Student: The target is immunity protein 50 of a polymorphic toxin system from Sphaerotilaceae, possibly just one domain: MADRPDLLDYVLFFETEPEWVHSEGWYYGARFSTQRGMDRIIATIAPDEAEFSFEWWQGELLRVRLSSVMASGWEIESSAAKELLRVSFNDERVKFCELQLKPHVRVEWGMSW

The starting antibody Fv, with each chain numbered sequentially, is: VH: EVKLEESGGGLVQPGGSMKLSCAASGFKFSGFRMDWVRQSPEKGLEWVAEILNKAHNYAIHYAESVKGRFTVSRDDSKSSVYLQMNSLRAEDTGIYYCSGIQFLYWGQGTLVTVSA VL: QVVLTQSPGIMSASPGEKVTITCSASSSVYLFYWFQQKPGTSPKLWIYSPSKLASGVPARFRGSGSGTSYSLTISRMEAEDAATYYCQQYNKLPYTFGGGTKLEIK

In silico complex, binder last:
């Protein structure tokens, strides 16, 4: 909670202003659209709604879509060579999702069985 | 490394005009709004103007004290933001900063002196 | 417009003393910064939202508050902490700054 990323941290992570911010506060929803070469990520960050969602597009092709309302933890790992968002879920099966934007777009998620 | 560099300040007579420039590097300039902030001993730090990015149709807002006299603009292809100042007054005297990435980064400032 | 009132305007502290400076807003805001400025330099973002330290800021600094009341605390004053500190809201146009708190070392 006290260590979760703030709006400025997400602005730095996505390298852009949010396209949309919830009128009651960014923590009820902020949507970012960012381009990395051929890759476009459209993400919604809503910590106080436990929401994390994104779409990964390459040109006109949707490669990945994730939607979740069970996000319980948020962490940005940032260095000169690496930018990664790790989201933890309070869910029986999906435990985490990692969205990396540097050095290249990469998505990883972990499940339990 | 992010850099912001203001230029164009100097001495100008009341009623005169001056154009400030800010050149940016080290970040994706077109993704962010840019702001002008000025500082004087009498008024401290005072926000002057903002110009938003393309996603917000380059919307512009001004402080009331400069509205109608100052015009902000940007050129994303040159990673630059500008402040055209007209009808200058003594109270416009101060150090003018450009600022980016939600006020995280500031240039070194350029001094504008409005004096007879 | 949202008026930010900083207190105190000027103060001195000995090395090792706890320092608290405050900023009150005339209406509620949630996008709030503290800046540090030393003579001859531009302001530096010091604390954002309202408890996160900017990169390179010593851990002895702490920010707190919400709504209309915010504070910056130094747990143990050091000589290099002598500076002017400004609060800012960038939530509601026009964006506004506090009048500053000049912190001096004894």
């Amino acid at each position: 909670m006290a260590d979760r990323p703030d709006l400025l941290d997400y602005v730095l992570f996505f390298e852009t202003e949010p396209e949309w911010v919830h009128s009651e506060g960014w923590y009820y929803g902020a949507r970012f659209s960012t381009q990395r070469g051929m890759d476009r990520i459209i993400a919604t960050i809503a910590p106080d709604e436990a929401e994390f969602s994104f779409e990964w597009w390459q040109g006109e092709l949707l490669r990945v879509r994730l939607s979740s309302v069970m996000a319980s933890g948020w962490e940005i790992e940032s260095s000169a060579a690496k930018e990664l968002l790790r989201v933890s879920f309070n869910d029986e099966r999906v435990k985490f999702c990692e969205l990396q934007l540097k050095p290249h777009v990469r998505v990883e998620w972990g499940m339990s069985w | 490394e992010v850099k912001l560099e203001e230029s164009g300040g100097g001495l100008v007579q009341p009623g005169g005009s001056m154009k400030l420039s800010c050149a940016a590097s080290g970040f994706k300039f077109s993704g962010f709004r840019m702001d002008w902030v000025r500082q004087s001993p009498e008024k401290g730090l005072e926000w002057v103007a903002e110009i938003l990015n393309k996603a917000h149709n380059y919307a512009i807002h001004y402080a009331e004290s400069v509205k109608g006299r100052f015009t902000v603009s940007r050129d994303d292809s040159k990673s630059s933001v500008y402040l055209q100042m007209n009808s200058l007054r003594a109270e416009d005297t101060g150090i003018y900063y450009c600022s980016g990435i939600q006020f995280l980064y500031w240039g070194q400032g350029t001094l504008v002196t409005v004096s007879a | 417009q949202v008026v930010l009132t900083q207190s105190p305007g000027i103060m001195s502290a000995s090395p090792g003393e706890k320092v608290t400076i405050t900023c009150s807003a005339s209406s509620s805001v949630y996008l709030f910064y503290w800046f540090q400025q030393k003579p001859g330099t531009s302001p530096k973002l010091w604390i954002y939202s309202p408890s996160k330290l900017a990169s390179g800021v010593p851990a002895r600094f702490r920010g707190s508050g919400s709504g209309t009341s915010y504070s910056l605390t130094i747990s143990r004053m050091e000589a290099e902490d002598a500076a002017t500190y400004y609060c800012q809201q960038y939530n509601k146009l026009p964006y506004t700054f506090g009048g500053g708190t000049k912190l001096e070392i004894k």

Where do they meet?

Tutor: At an acid-rich surface of the target, mainly its helix around L7 to L12, the flanking loops, and G25 to Y27. All structures and outcomes here are computed predictions, with no binding measurements behind them. Each trial mutates the template, meaning the best design so far.

Student: Could N to Q at heavy position 53 cost the binder some grip?

Tutor: No, the predicted grip stays about the same. This CDR-H2 asparagine only grazes target T16 and E17. The longer glutamine rests against E17, to no evident benefit.

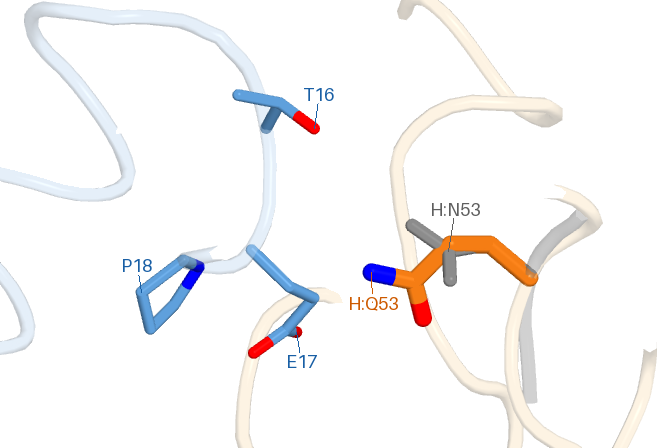
Heavy N to Q at 53 near target T16, E17 and P18, with the old side chain gray, the new orange and the target blue. Only one of the repeated predictions is pictured each time, with dashes for its possible hydrogen bonds; the text follows the consensus of the predictions, so the two can differ.

Student: Does K to V at light position 52 make a weaker or stronger partner?

Tutor: Weaker, the prediction says. This CDR-L2 lysine forms a salt bridge with target D9, hydrogen-bonds to the R4 backbone and lies against D6. Short, uncharged valine holds none of these, which probably explains the loss.

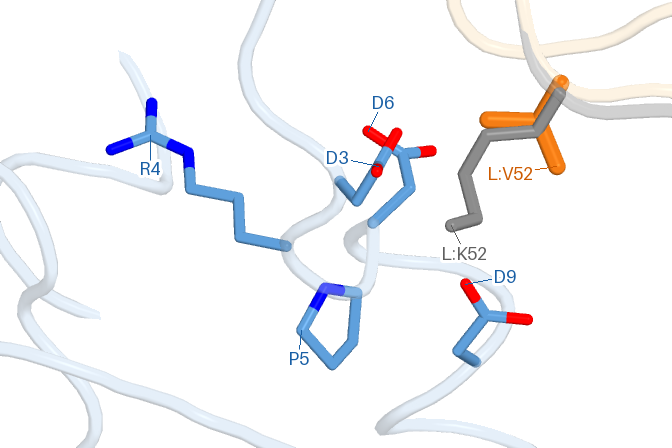
Light K to V at 52, with target D3 to D6 and D9.

Student: After S to W at light position 49, does it bind more or less avidly?

Tutor: Less avidly, as modelled. The CDR-L2 serine fits against target D6 and hydrogen-bonds to it, while tryptophan hardly reaches it. A small hydroxyl seems to suit this aspartate better than a bulky ring.

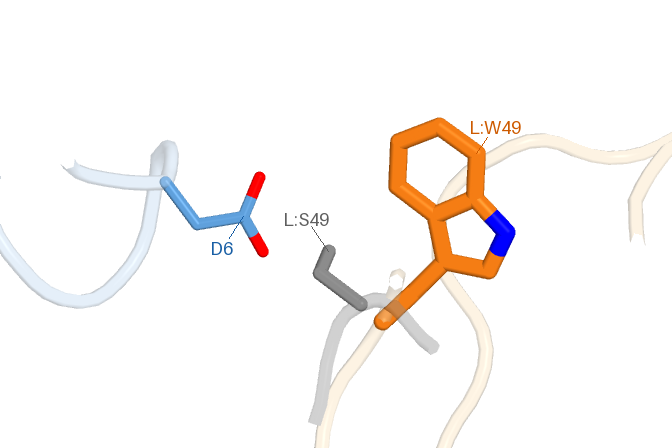
Light S to W at 49, with target D6.

Student: Q to M at heavy position 102, with Y to N at light position 90: keep or toss?

Tutor: Keep; predicted binding improves, so this becomes the template. In CDR-H3, glutamine's hydrogen bond to target E17 gives way to methionine nestling against the hydrophobic L7, L8 and V11. Heavy R33 also gains a salt bridge with E17. Light 90, in CDR-L3, makes no lasting contact either way. Methionine is the likelier cause, but neither mutation is tried alone.

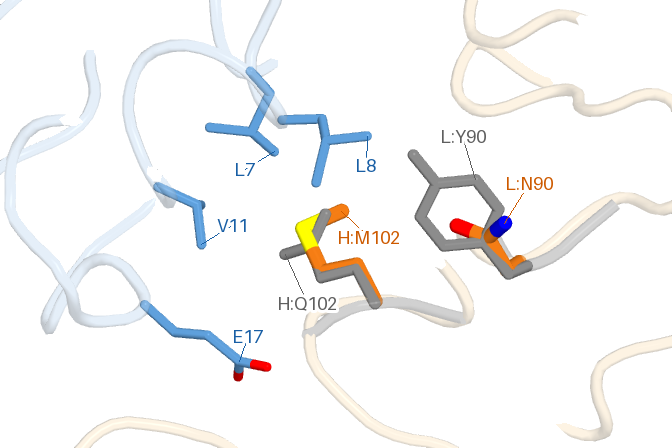
Heavy Q to M at 102 and light Y to N at 90, with target L7, L8, V11 and E17.

Student: Could F to W at heavy position 32, with Y to Q at light position 48, cost some grip?

Tutor: Yes, the predicted grip loosens greatly. In CDR-H1, tryptophan covers target V11, E15 and T16, as phenylalanine does. At the light framework position, glutamine hydrogen-bonds to target D6 and D9 and still touches L8, but loses tyrosine's packing against both aspartates. Backbone hydrogen bonds from heavy G31 to target E17 and light K52 to target R4 also vanish. Either mutation could be responsible.

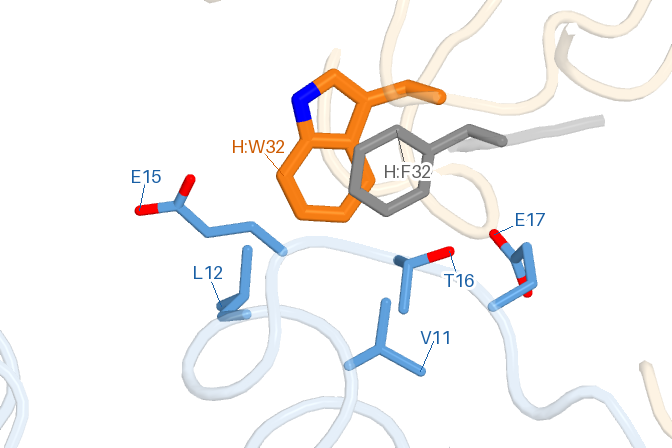
Heavy F to W at 32, with target V11, L12 and E15 to E17.

Student: Is the variant with F to L at light position 32 weaker or stronger?

Tutor: Apparently neither, by prediction. Neither side chain at this CDR-L1 position stays in touch with the target.

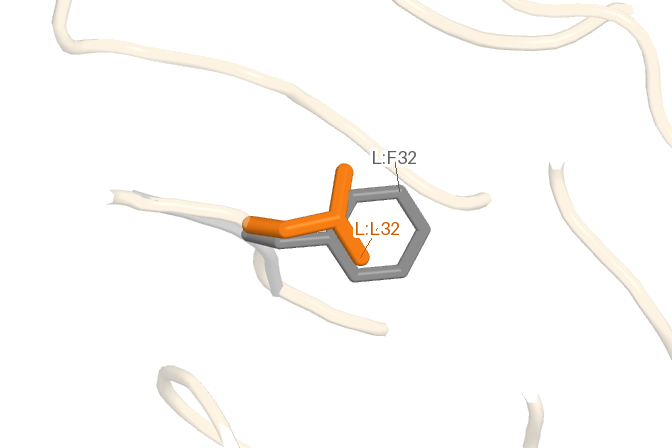
Light F to L at 32, with no target residue close enough to draw.

Student: After S to T at light position 51, is binding more or less avid?

Tutor: Modelled binding looks unchanged. Both residues merely brush target D3 from CDR-L2, so the extra methyl group seems to have little to do.

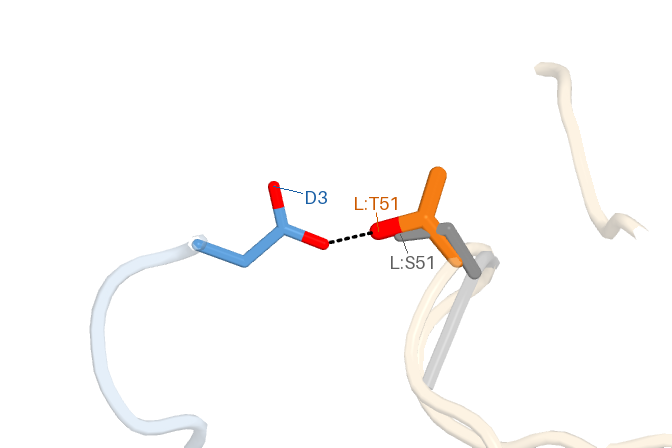
Light S to T at 51, with target D3.

Student: G to L at heavy position 31: keep or toss?

Tutor: Either; predicted binding is unaffected, so the template stands. This CDR-H1 glycine hydrogen-bonds through its backbone to target T16 and E17. Leucine retains the E17 bond but trades the T16 bond for packing, perhaps an even exchange.

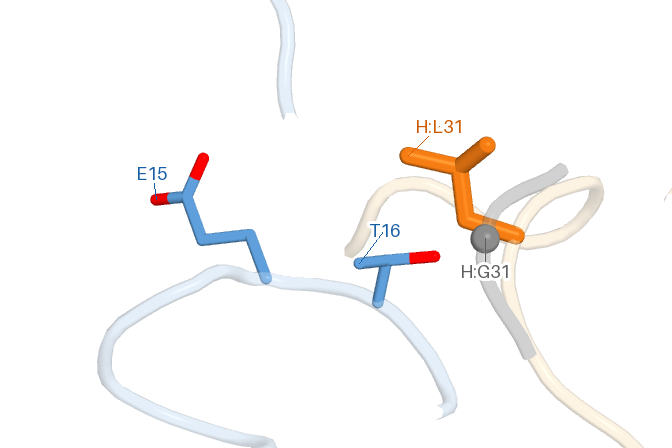
Heavy G to L at 31, with target E15 and T16.

Student: Could S to H at light position 51 loosen the grip?

Tutor: No, the computed grip holds. Histidine gives up serine's faint touch on target D3, which apparently contributes little.

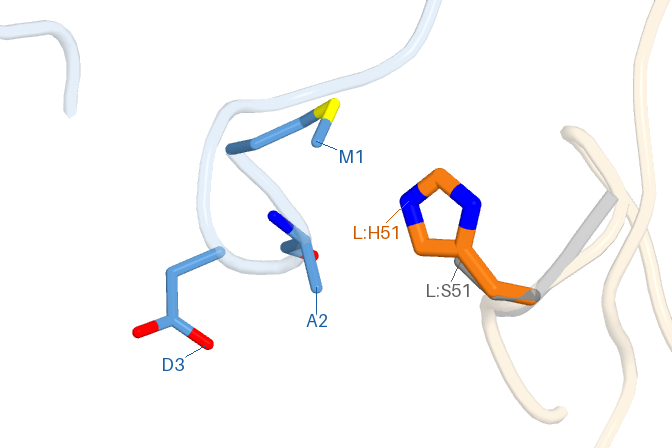
Light S to H at 51, with target M1, A2 and D3.

Student: Do K to V at heavy position 28 and L to P at heavy position 104 make a weaker or stronger partner?

Tutor: A weaker one is predicted. In CDR-H1, valine settles against target E15, where lysine only skims E15 and Q35. In CDR-H3, leucine lies on target L12, but proline meets L8 instead. Heavy M102 loses L8, and heavy R33 loses its salt bridge to target E17. Proline may distort the loop, though the lost lysine charge could also matter.

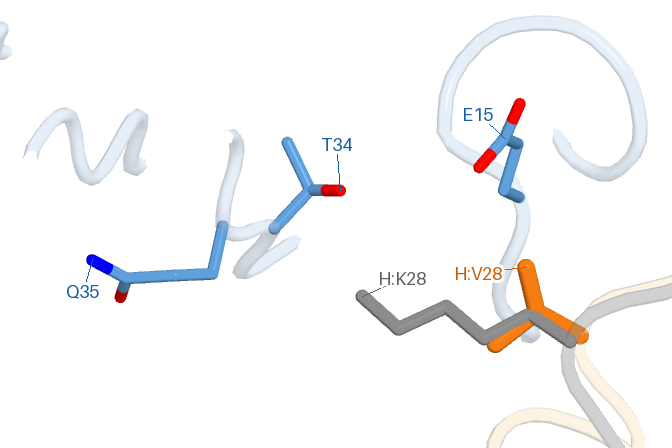
Heavy K to V at 28, with target E15, T34 and Q35.

Student: After G to N at heavy position 31, does it bind more or less avidly?

Tutor: More avidly, the prediction suggests, and this becomes the template. Asparagine preserves glycine's backbone bonds to target T16 and E17, leans on T16 and adds a hydrogen bond to the E15 backbone. Leucine also packs here without a gain, so the polar bonds probably make the difference. Elsewhere, heavy H56 gains a bond to the target E19 backbone, while heavy I101 leaves target L12.

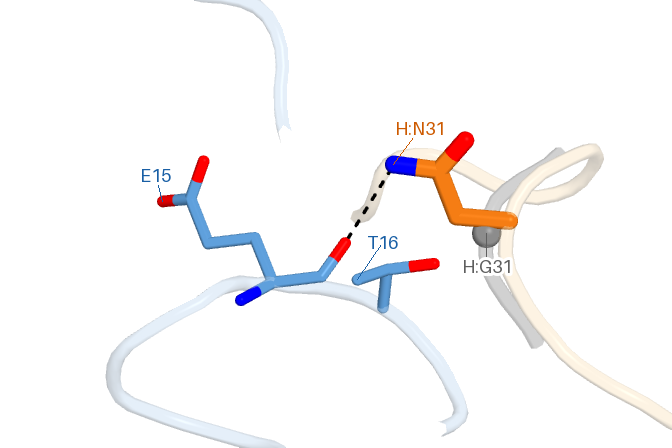
Heavy G to N at 31, with target E15 and T16.

Student: R to K at heavy position 33: keep or toss?

Tutor: Either; computed binding is much the same, and arginine stays. Its salt bridge from CDR-H1 to target E17 is replaced by packing and a backbone hydrogen bond, so that bridge seems dispensable.

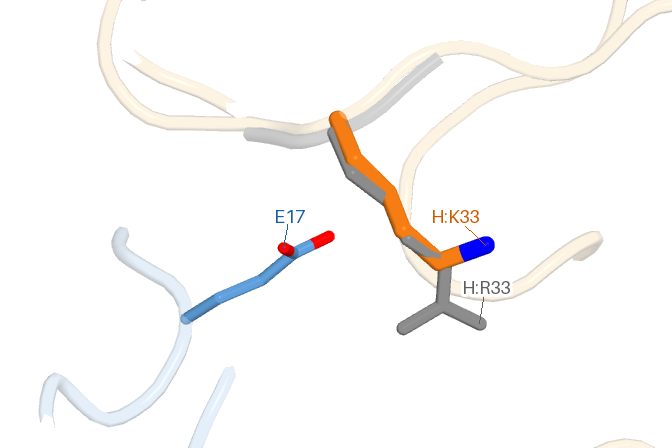
Heavy R to K at 33, with target E17.

Student: Could S to G at light position 51 cost some grip?

Tutor: No, the modelled grip stays as before. In this template, neither serine nor glycine keeps contact with the target.

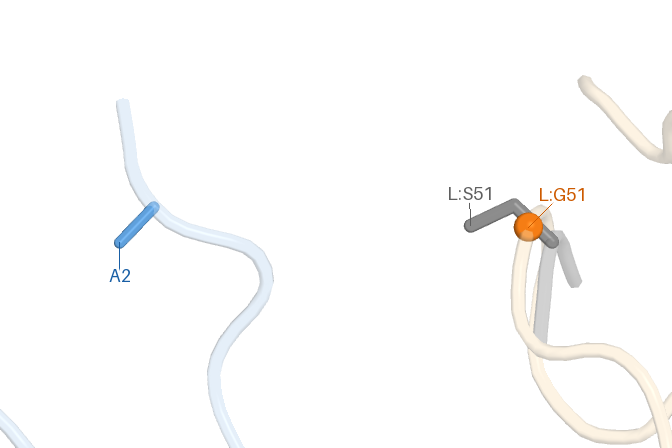
Light S to G at 51, with target A2.

Student: Is the variant with L to I at light position 31 weaker or stronger?

Tutor: Neither, according to the prediction. This CDR-L1 leucine sits against target L7, and isoleucine scarcely reaches it, suggesting a minor contact.

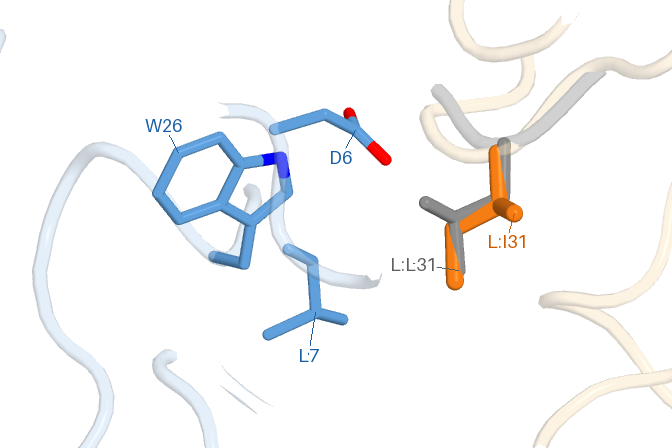
Light L to I at 31, with target D6, L7 and W26.

Student: After F to H at heavy position 32, is binding more or less avid?

Tutor: Predicted binding looks unchanged. Phenylalanine spans target V11 and E15 to E17. The smaller, polar histidine packs only against T16 but hydrogen-bonds to E17, which may compensate.

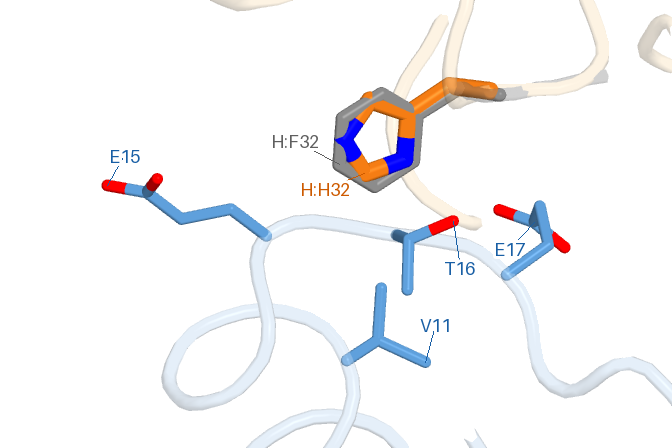
Heavy F to H at 32, with target V11 and E15 to E17.

Student: R to F at heavy position 33: keep or toss?

Tutor: Keep; predicted binding improves, and this becomes the template. The salt bridge goes, while phenylalanine lies against target E17 and hydrogen-bonds to it through the backbone. Lysine makes the same contacts without a gain, so contacts alone don't explain this. Perhaps a rigid ring fits better than a flexible, charged chain.

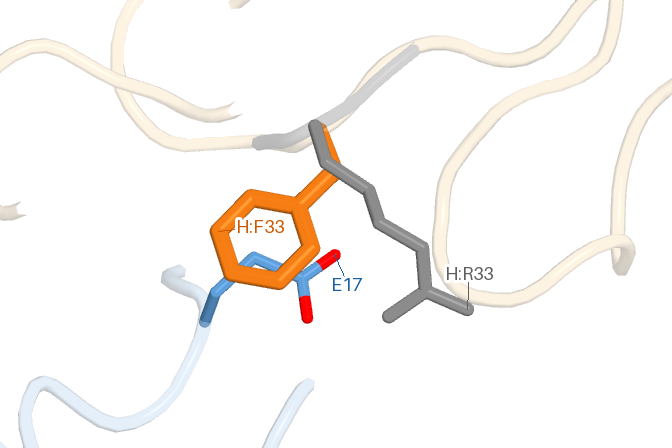
Heavy R to F at 33, with target E17.

Student: Could F to H at heavy position 33 cost some grip?

Tutor: No, the computed grip stays about level. Histidine retains both the packing and the backbone bond with target E17, consistent with a preference for a ring.

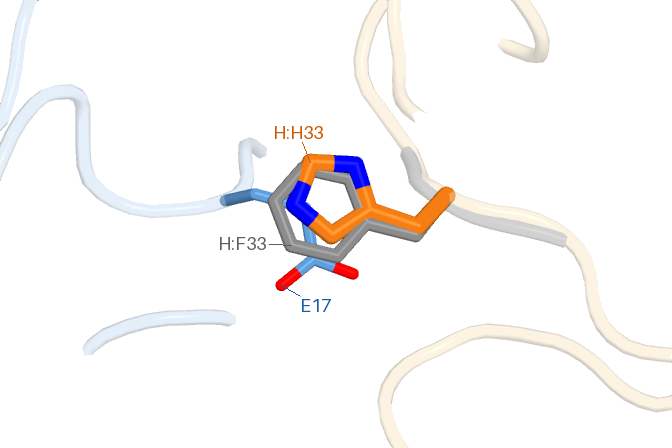
Heavy F to H at 33, with target E17.

Student: Do Y to L at light position 30 and L to M at light position 31 make a weaker or stronger partner?

Tutor: Apparently neither, as modelled. The CDR-L1 tyrosine covers target E24 to Y27, a stretch leucine only grazes, while methionine takes over the contact with target L7. Tyrosine's broad contact may matter little, unless methionine offsets its loss.

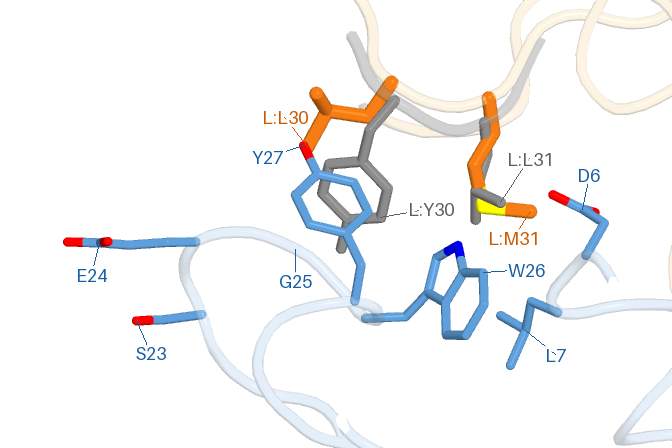
Light Y to L at 30 and L to M at 31, with target D6, L7 and S23 to Y27.

Student: Which design is best overall?

Tutor: The one carrying heavy N31, F33 and M102, with light N90. It is predicted to bind far better than the start, through a confidently modelled interface: VH: EVKLEESGGGLVQPGGSMKLSCAASGFKFSNFFMDWVRQSPEKGLEWVAEILNKAHNYAIHYAESVKGRFTVSRDDSKSSVYLQMNSLRAEDTGIYYCSGIMFLYWGQGTLVTVSA VL: QVVLTQSPGIMSASPGEKVTITCSASSSVYLFYWFQQKPGTSPKLWIYSPSKLASGVPARFRGSGSGTSYSLTISRMEAEDAATYYCQQNNKLPYTFGGGTKLEIK

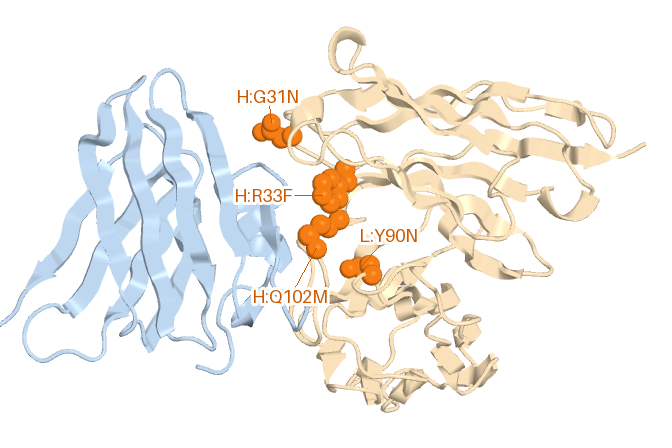
The final complex, with the target pale blue, the binder pale orange and the changed side chains as orange spheres.

Student: So what does this target want from a binder?

Tutor: The predictions favor three features. The target's hydrophobic L7, L8, V11 and L12 seem to suit methionine at heavy 102 and leucine at heavy 104. Its E15 to E17 loop favors asparagine at heavy 31, bonding to the backbone, and phenylalanine or histidine at heavy 32 and 33. Its acidic D6 and D9 favor lysine at light 52 and small serine at light 49, alongside light Y48.

Light 31, 32 and 51 and heavy 53 tolerate the mutations tried. Avoid valine at light 52 and tryptophan at light 49. Be wary of heavy W32 with light Q48, and heavy V28 with P104, although in neither pair can the predicted loss be pinned on one member.